Side-chain changes in an antibody Fv against a glucose phosphotransferase EIIB domain

The target was the PTS EIIB type-1 domain of the glucose-specific EIIBCA component from Corynebacterium glutamicum.

Target sequence: MASKLTTTSQHILENLGGPDNITSMTHCATRLRFQVKDQSIVDQQEIDSDPSVLGVVPQGSTGMQVVMGGSVANYYQEILKLDGMKHFA

Starting antibody Fv, numbered sequentially along each chain: VH: EVQLLESGGGLVQPGGSLRLSCAASGFTFSKYLMSWVRQAPGKGLEWVSSIYHLKDTTYYADSVKGRFTISRDNSKNTLYLQMNSLRAEDTAVYYCARGADDDDDDAWNLAVWGQGTTVTVSS VL: QAVLTQPASLSASPGASASLTCTLRSGISVGDYHIYWYQQKPGSPPQYLLRYKDDSDKQQGSGVPSRFSGSKDASANAGILLISGLQSEDEADYYCMILHDDNYVFGGGTKLTVL

Predicted complex (target, then binder):
Amino acid sequence: MASKLTTTSQHILENLGGPDNITSMTHCATRLRFQVKDQSIVDQQEIDSDPSVLGVVPQGSTGMQVVMGGSVANYYQEILKLDGMKHFA
Amino acid sequence: EVQLLESGGGLVQPGGSLRLSCAASGFTFSKYLMSWVRQAPGKGLEWVSSIYHLKDTTYYADSVKGRFTISRDNSKNTLYLQMNSLRAEDTAVYYCARGADDDDDDAWNLAVWGQGTTVTVSS
Amino acid sequence: QAVLTQPASLSASPGASASLTCTLRSGISVGDYHIYWYQQKPGSPPQYLLRYKDDSDKQQGSGVPSRFSGSKDASANAGILLISGLQSEDEADYYCMILHDDNYVFGGGTKLTVL
């Protein structure tokens, strides 16, 4: 069975517009921090619907923050394992 | 001036209940994560519960799950902790705390603390 | 195994430096965490000192002197609070804290004595 960690990580990436839409990824204490090429293709409502997601916050014209809470480091590492994301390591 | 003032502590028997309050002023209360942290006499700090300002998501330490309920009333700028089924090990000073910032990395750093309210659970 | 381990006590002389360690258990890596530090004097609530993830991602608490700084020892899996130029008022209990699995987790605290 796919874990919640893996399933939520895939769901976030897909609804950010996939790896080709991501220009950078970091995290702080509680938030995943993305820069994207095209903010308009991000499905914020779909990301926010995930039970593990506490909020989605656009920042400027290209920033997108996904609030995960104290487990953020686990989601960050899981997203780095996904197809097209390893070069952000 | 940012202020947090706890109240509602007291002496209670095991199995009893108390409700703690934390009156907040000097900031936009509804935008902040709020937390309760306790300290038993002569012991270290122990996180109890937090309530996040997005979706009012609540978090509890395992030691209090099912017995304690955190809540907030944004219209009264007040944080609450309902404590039920109290045990001797719940004896502590209870602090209300807030992050330094209403956003980002510093929402969770517990930068502002009240002076605490004392709960004594004794038979 | 406790998530965070701090030595119970540490002594140092006025004017010297003290390094207070906060060791994470095996299975989690200090590199992934902001390490938060708090000072507590008897009869008072804790005071936030600083957080440290790395040299580009750190924050000094309001009014906290620059002689307090954070770092990490990756080989020991530990956060470090460095207090240089120790003064008698630095005698206090010091706690580290992390956010882990949606929980705040405090270390057991270190009592620093300035002799």
């Amino acid at each position: 069975m796919a874990s919640k960690l893996t399933t939520t990580s895939q769901h976030i990436l897909e609804n950010l517009g996939g790896p080709d839409n991501i220009t950078s990824m970091t995290h702080c204490a509680t938030r995943l921090r993305f820069q994207v090429k095209d903010q308009s293709i991000v499905d914020q409502q779909e990301i926010d619907s995930d039970p593990s997601v506490l909020g989605v916050v656009p920042q400027g014209s290209t920033g997108m923050q996904v609030v995960m809470g104290g487990s953020v480091a686990n989601y960050y590492q899981e997203i780095l394992k996904l197809d097209g994301m390893k070069h952000f390591a | 001036e940012v202020q947090l003032l706890e109240s509602g502590g007291g002496l209670v028997q095991p199995g009893g209940s108390l409700r703690l309050s934390c009156a907040a002023s000097g900031f936009t209360f509804s935008k902040y994560l709020m937390s309760w942290v306790r300290q038993a006499p002569g012991k270290g700090l122990e996180w109890v519960s937090s309530i996040y300002h997005l979706k009012d998501t609540t978090y509890y330490a395992d030691s209090v799950k099912g017995r304690f309920t955190i809540s907030r009333d944004n219209s009264k700028n007040t944080l609450y902790l309902q404590m039920n089924s109290l045990r001797a090990e719940d004896t502590a000073v209870y602090y209300c705390a807030r992050g330094a910032d209403d956003d980002d990395d510093d929402a969770w750093n517990l930068a502002v603390w009240g002076q605490g309210t004392t709960v004594t659970v004794s038979s | 195994q406790a998530v965070l381990t701090q030595p119970a006590s540490l002594s140092a002389s006025p004017g010297a430096s003290a390094s207070l360690t906060c060791t994470l258990r095996s299975g989690i890596s200090v590199g992934d965490y902001h390490i938060y530090w708090y000072q507590q004097k008897p009869g008072s609530p804790p005071q936030y000192l600083l957080r440290y993830k790395d040299d580009s991602d750190k924050q000094q608490g309001s009014g906290v002197p620059s002689r307090f700084s954070g770092s990490k020892d990756a080989s020991a899996n530990a956060g470090i609070l460095l207090i240089s130029g120790l003064q008698s008022e630095d005698e206090a209990d010091y706690y580290c804290m992390i956010l882990h699995d949606d929980n705040y987790v405090f270390g057991g605290g270190t009592k620093l004595t300035v002799l």

All structures and binding effects described here were computed, and none was measured.

The first variant changed L to M at heavy-chain position 54, in CDR-H2, and left predicted affinity about the same. With either hydrophobic side chain, the antibody could not be placed reliably on the target, so there were no contacts to compare. The starting design remained the running best.

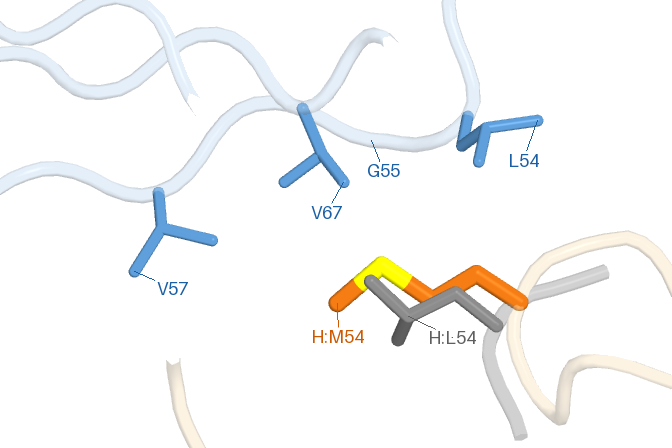
Heavy-chain L to M at position 54 near target L54, G55, V57 and V67, with the old side chain gray, the new one orange and target residues blue. Here and below, any dashes link polar atoms that lie close in one sampled model; a bond that most other predictions lack is treated as absent in the text.

Changing L to R at the same position was predicted to strengthen binding. The antibody now had a defined pose, in which the arginine formed a salt bridge with target D48 and a hydrogen bond to the backbone of target L54. Neither leucine nor methionine can supply these polar interactions, which may have helped orient the loop. This variant became the running best.

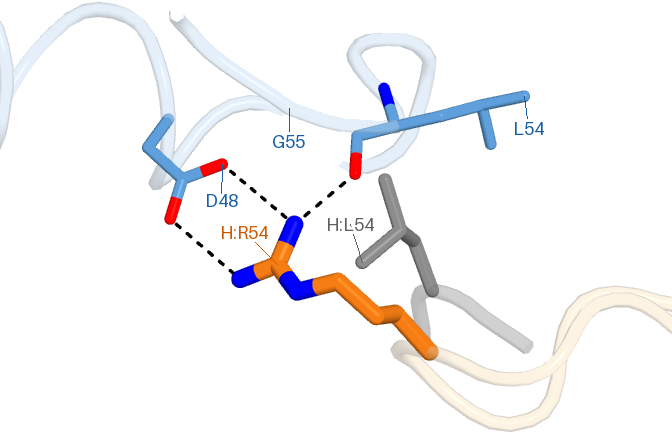
Heavy-chain L to R at position 54 near target D48, L54 and G55, with the old binder laid onto the new pose.

A change from D to N at light-chain position 101, in CDR-L3, made no clear difference by the score. The aspartate had hydrogen-bonded to target N74, whereas the asparagine only grazed target S71 and N74. That bond apparently contributed little, and the change was not kept.

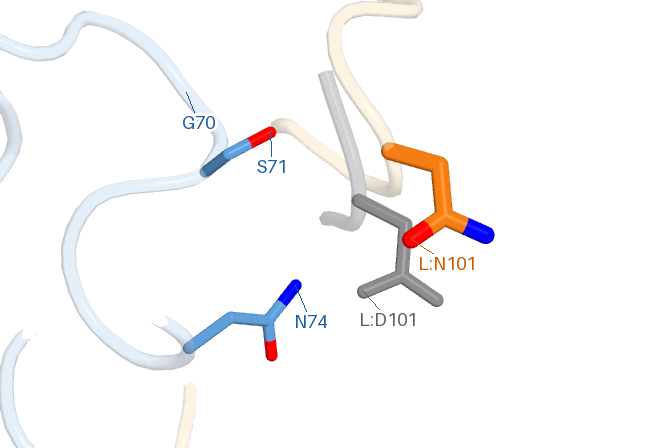
Light-chain D to N at position 101 beside target G70, S71 and N74.

The next variant combined R to I at heavy-chain position 54 with D to S at light-chain position 102, and was a poorer predicted binder. Isoleucine lost both polar contacts of the arginine. The aspartate's hydrogen bonds to the side chain and backbone of target S71 also gave way to marginal contact. New salt bridges from heavy-chain D103 and D104 to target R31 apparently did not compensate. The cost could not be divided between the changes, and both were dropped.

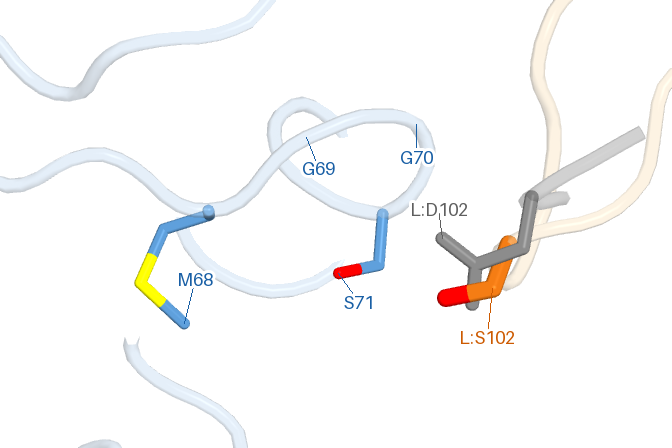
Light-chain D to S at position 102 beside target M68, G69, G70 and S71.

With H to Y at light-chain position 34, in CDR-L1, predicted affinity increased. Histidine had rested against target A29 and hydrogen-bonded to its backbone. Tyrosine gave up that bond but covered both target C28 and A29, suggesting that a larger ring suited these small residues. It joined heavy-chain R54 in the running best.

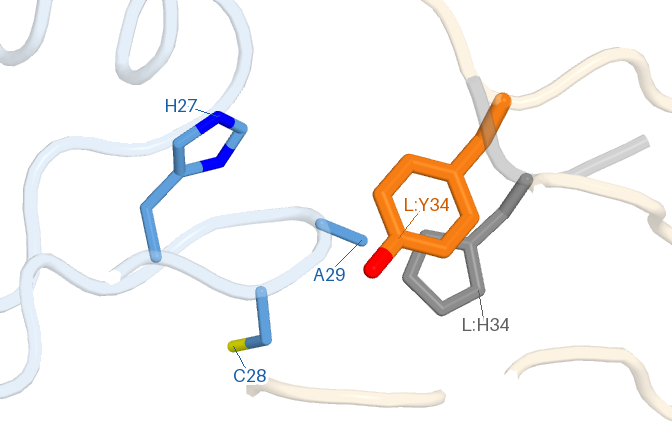
Light-chain H to Y at position 34 beside target H27, C28 and A29.

Changing Y to M at heavy-chain position 52, in CDR-H2, was predicted to weaken binding. Both side chains lay against target L54, but with methionine, heavy-chain R54 lost its salt bridge to target D48 and heavy-chain K55 lost its packing there. The rigid ring may have supported its neighbours better than a flexible chain could. Tyrosine was retained.

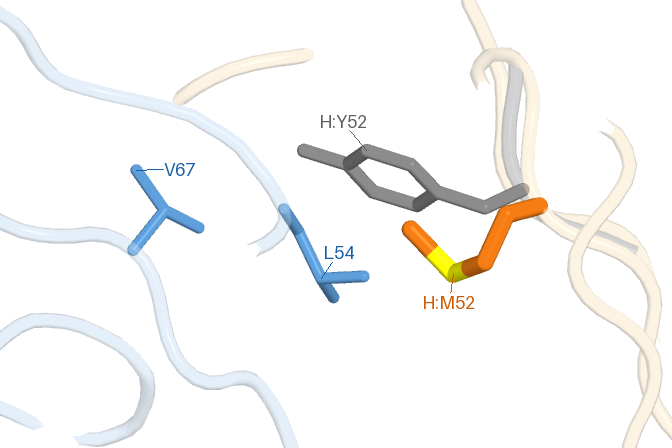
Heavy-chain Y to M at position 52 beside target L54 and V67.

A variant pairing D to W at heavy-chain position 104 with Y to V at light-chain position 34 was probably inferior by the score. In CDR-H3, tryptophan traded a salt bridge with target R31 for packing against target R33. The shorter valine still reached target A29 but no longer C28. Either loss could have mattered, and neither change was carried forward.

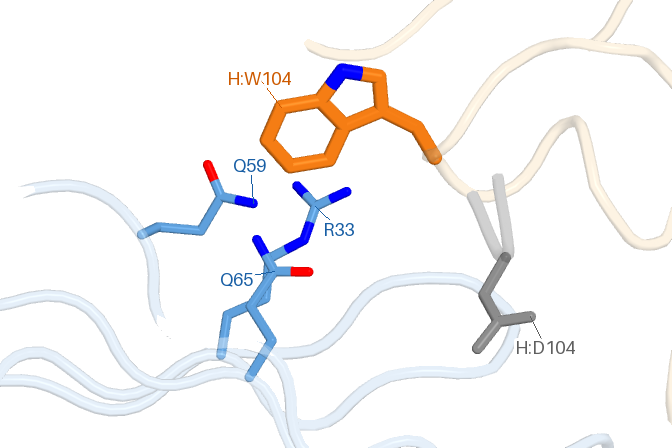
Heavy-chain D to W at position 104 near target R33, Q59 and Q65, with the old binder laid onto the new pose.

Two heavy-chain changes, Y to M at position 59 and W to Q at position 108, together decreased predicted affinity sharply. No reliable pose remained. The tyrosine had only brushed target L54, whereas the tryptophan had spanned target T30, L54 and G69. Loss of the broad indole ring was therefore the likelier cause, although this variant did not isolate it. The running best stood.

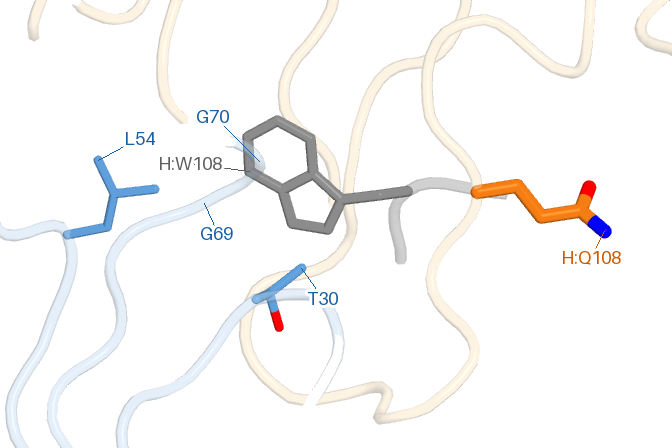
Heavy-chain W to Q at position 108, shown with target T30, L54, G69 and G70.

Changing L to G at light-chain position 99, in CDR-L3, gave a poorer predicted binder. Leucine had sat against target G70. With glycine, the antibody adopted a different pose, in which the backbone at this position hydrogen-bonded to target N74. Removing the side chain plausibly cost packing and loosened the loop, and the change was discarded.

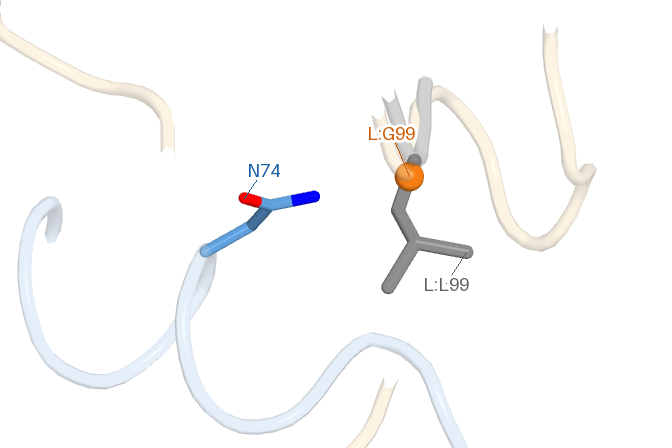
Light-chain L to G at position 99 near target N74, with the old binder laid onto the new pose.

When D to S at light-chain position 102 was made alone, predicted affinity decreased. Serine still hydrogen-bonded to target S71, so the local contacts did not readily explain the result. The missing charge may have mattered, as may the contacts that heavy-chain K55 lost with target D48 and D50. Aspartate stayed.

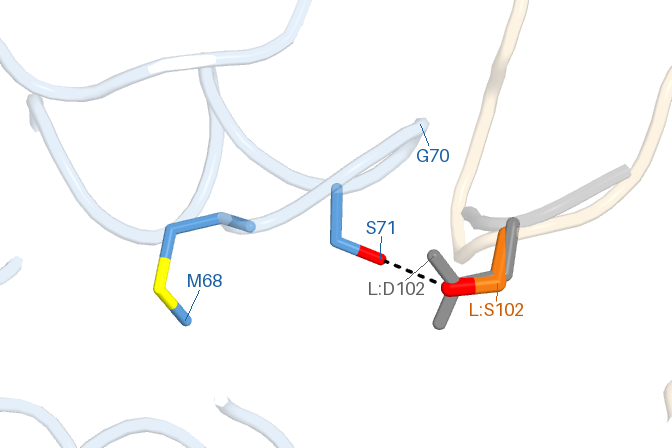
Light-chain D to S at position 102 beside target M68, G70 and S71.

The single change of W to S at heavy-chain position 108 was inferior by the score. The small serine made no lasting contact with the target, and the pose shifted. This supported the inference that tryptophan anchored the antibody across target T30, L54 and G69, and the running best kept it.

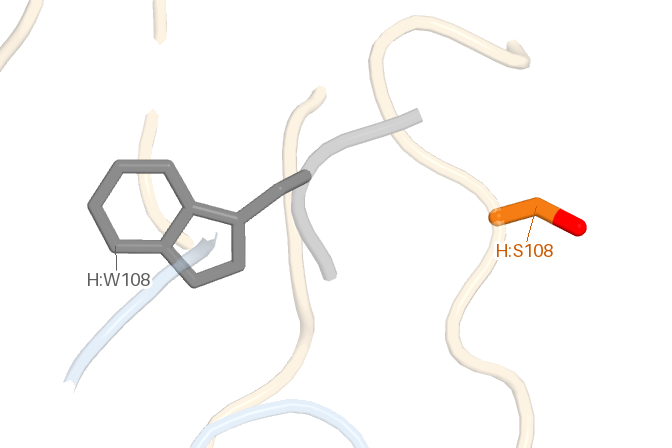
Heavy-chain W to S at position 108, with the old binder laid onto the new pose.

Combining W to H at heavy-chain position 108 with Y to V at light-chain position 36 was predicted to weaken binding greatly. Histidine met target A29 instead of the patch tryptophan had covered, while valine lost the tyrosine's slight contact with target A29. Heavy-chain R54 also lost its salt bridge and lay near target R31, where like charges would be expected to repel. Neither change could be blamed alone, and both were dropped.

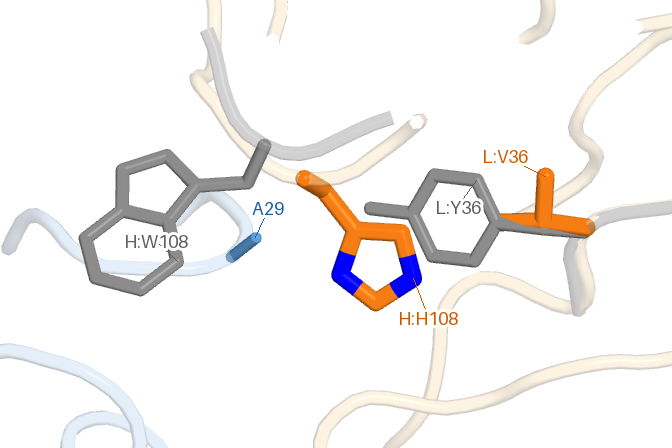
Heavy-chain W to H at position 108 and light-chain Y to V at position 36 near target A29, with the old binder laid onto the new pose.

Two light-chain changes, K to Y at position 53 and L to W at position 99, produced a far better predicted binder. In CDR-L2, lysine had scarcely reached target H27, whereas tyrosine packed against target H27 and A73. Tryptophan preserved the contact with target G70 and added packing and a hydrogen bond at target S71. Glycine leaves its backbone exposed, which may have suited the flat ring. Light-chain Y34 gained a hydrogen bond to target H27, while light-chain D101 and D102 each lost one elsewhere. Both changes entered the running best, their separate contributions unresolved.

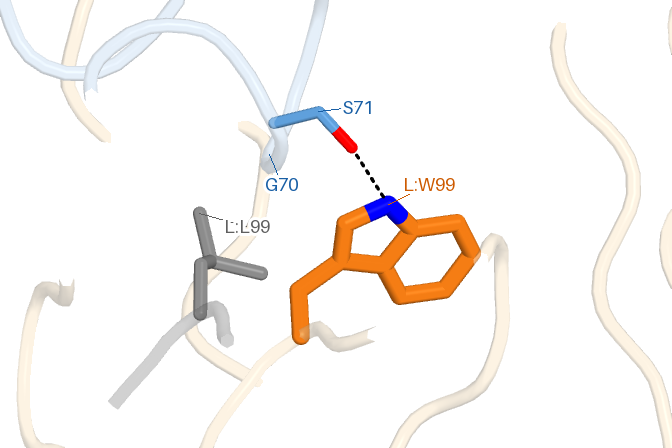
Light-chain L to W at position 99 beside target G70 and S71.

Changing R to I at light-chain position 51, in the framework, probably decreased predicted affinity. Both residues only skimmed target A29. Several CDR-H3 contacts were exchanged for others, without offering a clear explanation, and the change was not kept.

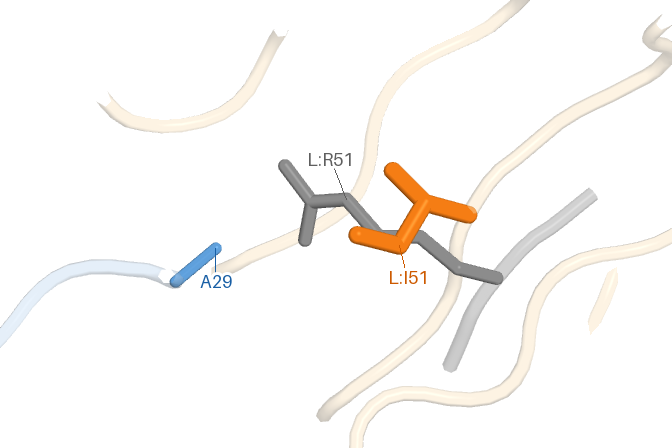
Light-chain R to I at position 51 beside target A29.

The best design overall carried heavy-chain R54 and light-chain Y34, Y53 and W99. It was a far better predicted binder than the start and had a confidently modelled interface.

Final sequence: VH: EVQLLESGGGLVQPGGSLRLSCAASGFTFSKYLMSWVRQAPGKGLEWVSSIYHRKDTTYYADSVKGRFTISRDNSKNTLYLQMNSLRAEDTAVYYCARGADDDDDDAWNLAVWGQGTTVTVSS VL: QAVLTQPASLSASPGASASLTCTLRSGISVGDYYIYWYQQKPGSPPQYLLRYYDDSDKQQGSGVPSRFSGSKDASANAGILLISGLQSEDEADYYCMIWHDDNYVFGGGTKLTVL

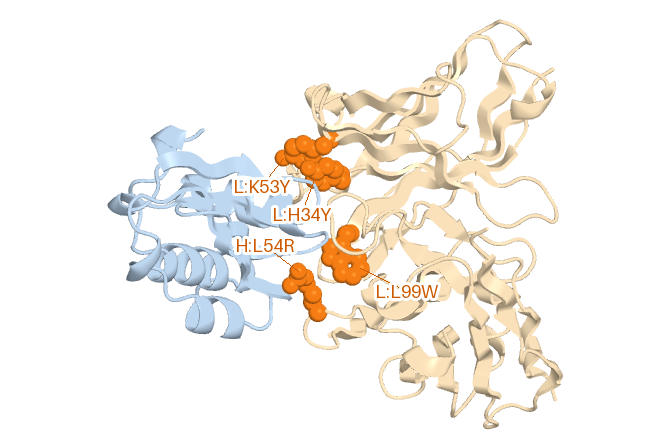
The final complex, with the target pale blue, the binder pale orange and side chains that differ from the start as orange spheres.

Overall, the predictions favored aromatic side chains over the target's two contacted loops and its L54. Light-chain Y34 covered target H27 to A29, light-chain Y53 met target H27 and A73, and light-chain W99 lay over target G70 and S71, the last two tested only together. Heavy-chain Y52 and W108 shared target L54, with the tryptophan extending to target G69 and G70.

The favored design also had complementary charges, with heavy-chain D104 and D105 paired with target R33, and light-chain D102 with target K4. Basic residues appeared to suit the region around target D48, where heavy-chain K55 hydrogen-bonded to the backbone. Arginine was the best residue tried at heavy-chain position 54, although it was not among the final model's main contacts. The predictions argued against shrinking heavy-chain W108 or light-chain position 99, replacing the ring of heavy-chain Y52 with methionine, or exchanging light-chain D102 for a neutral serine.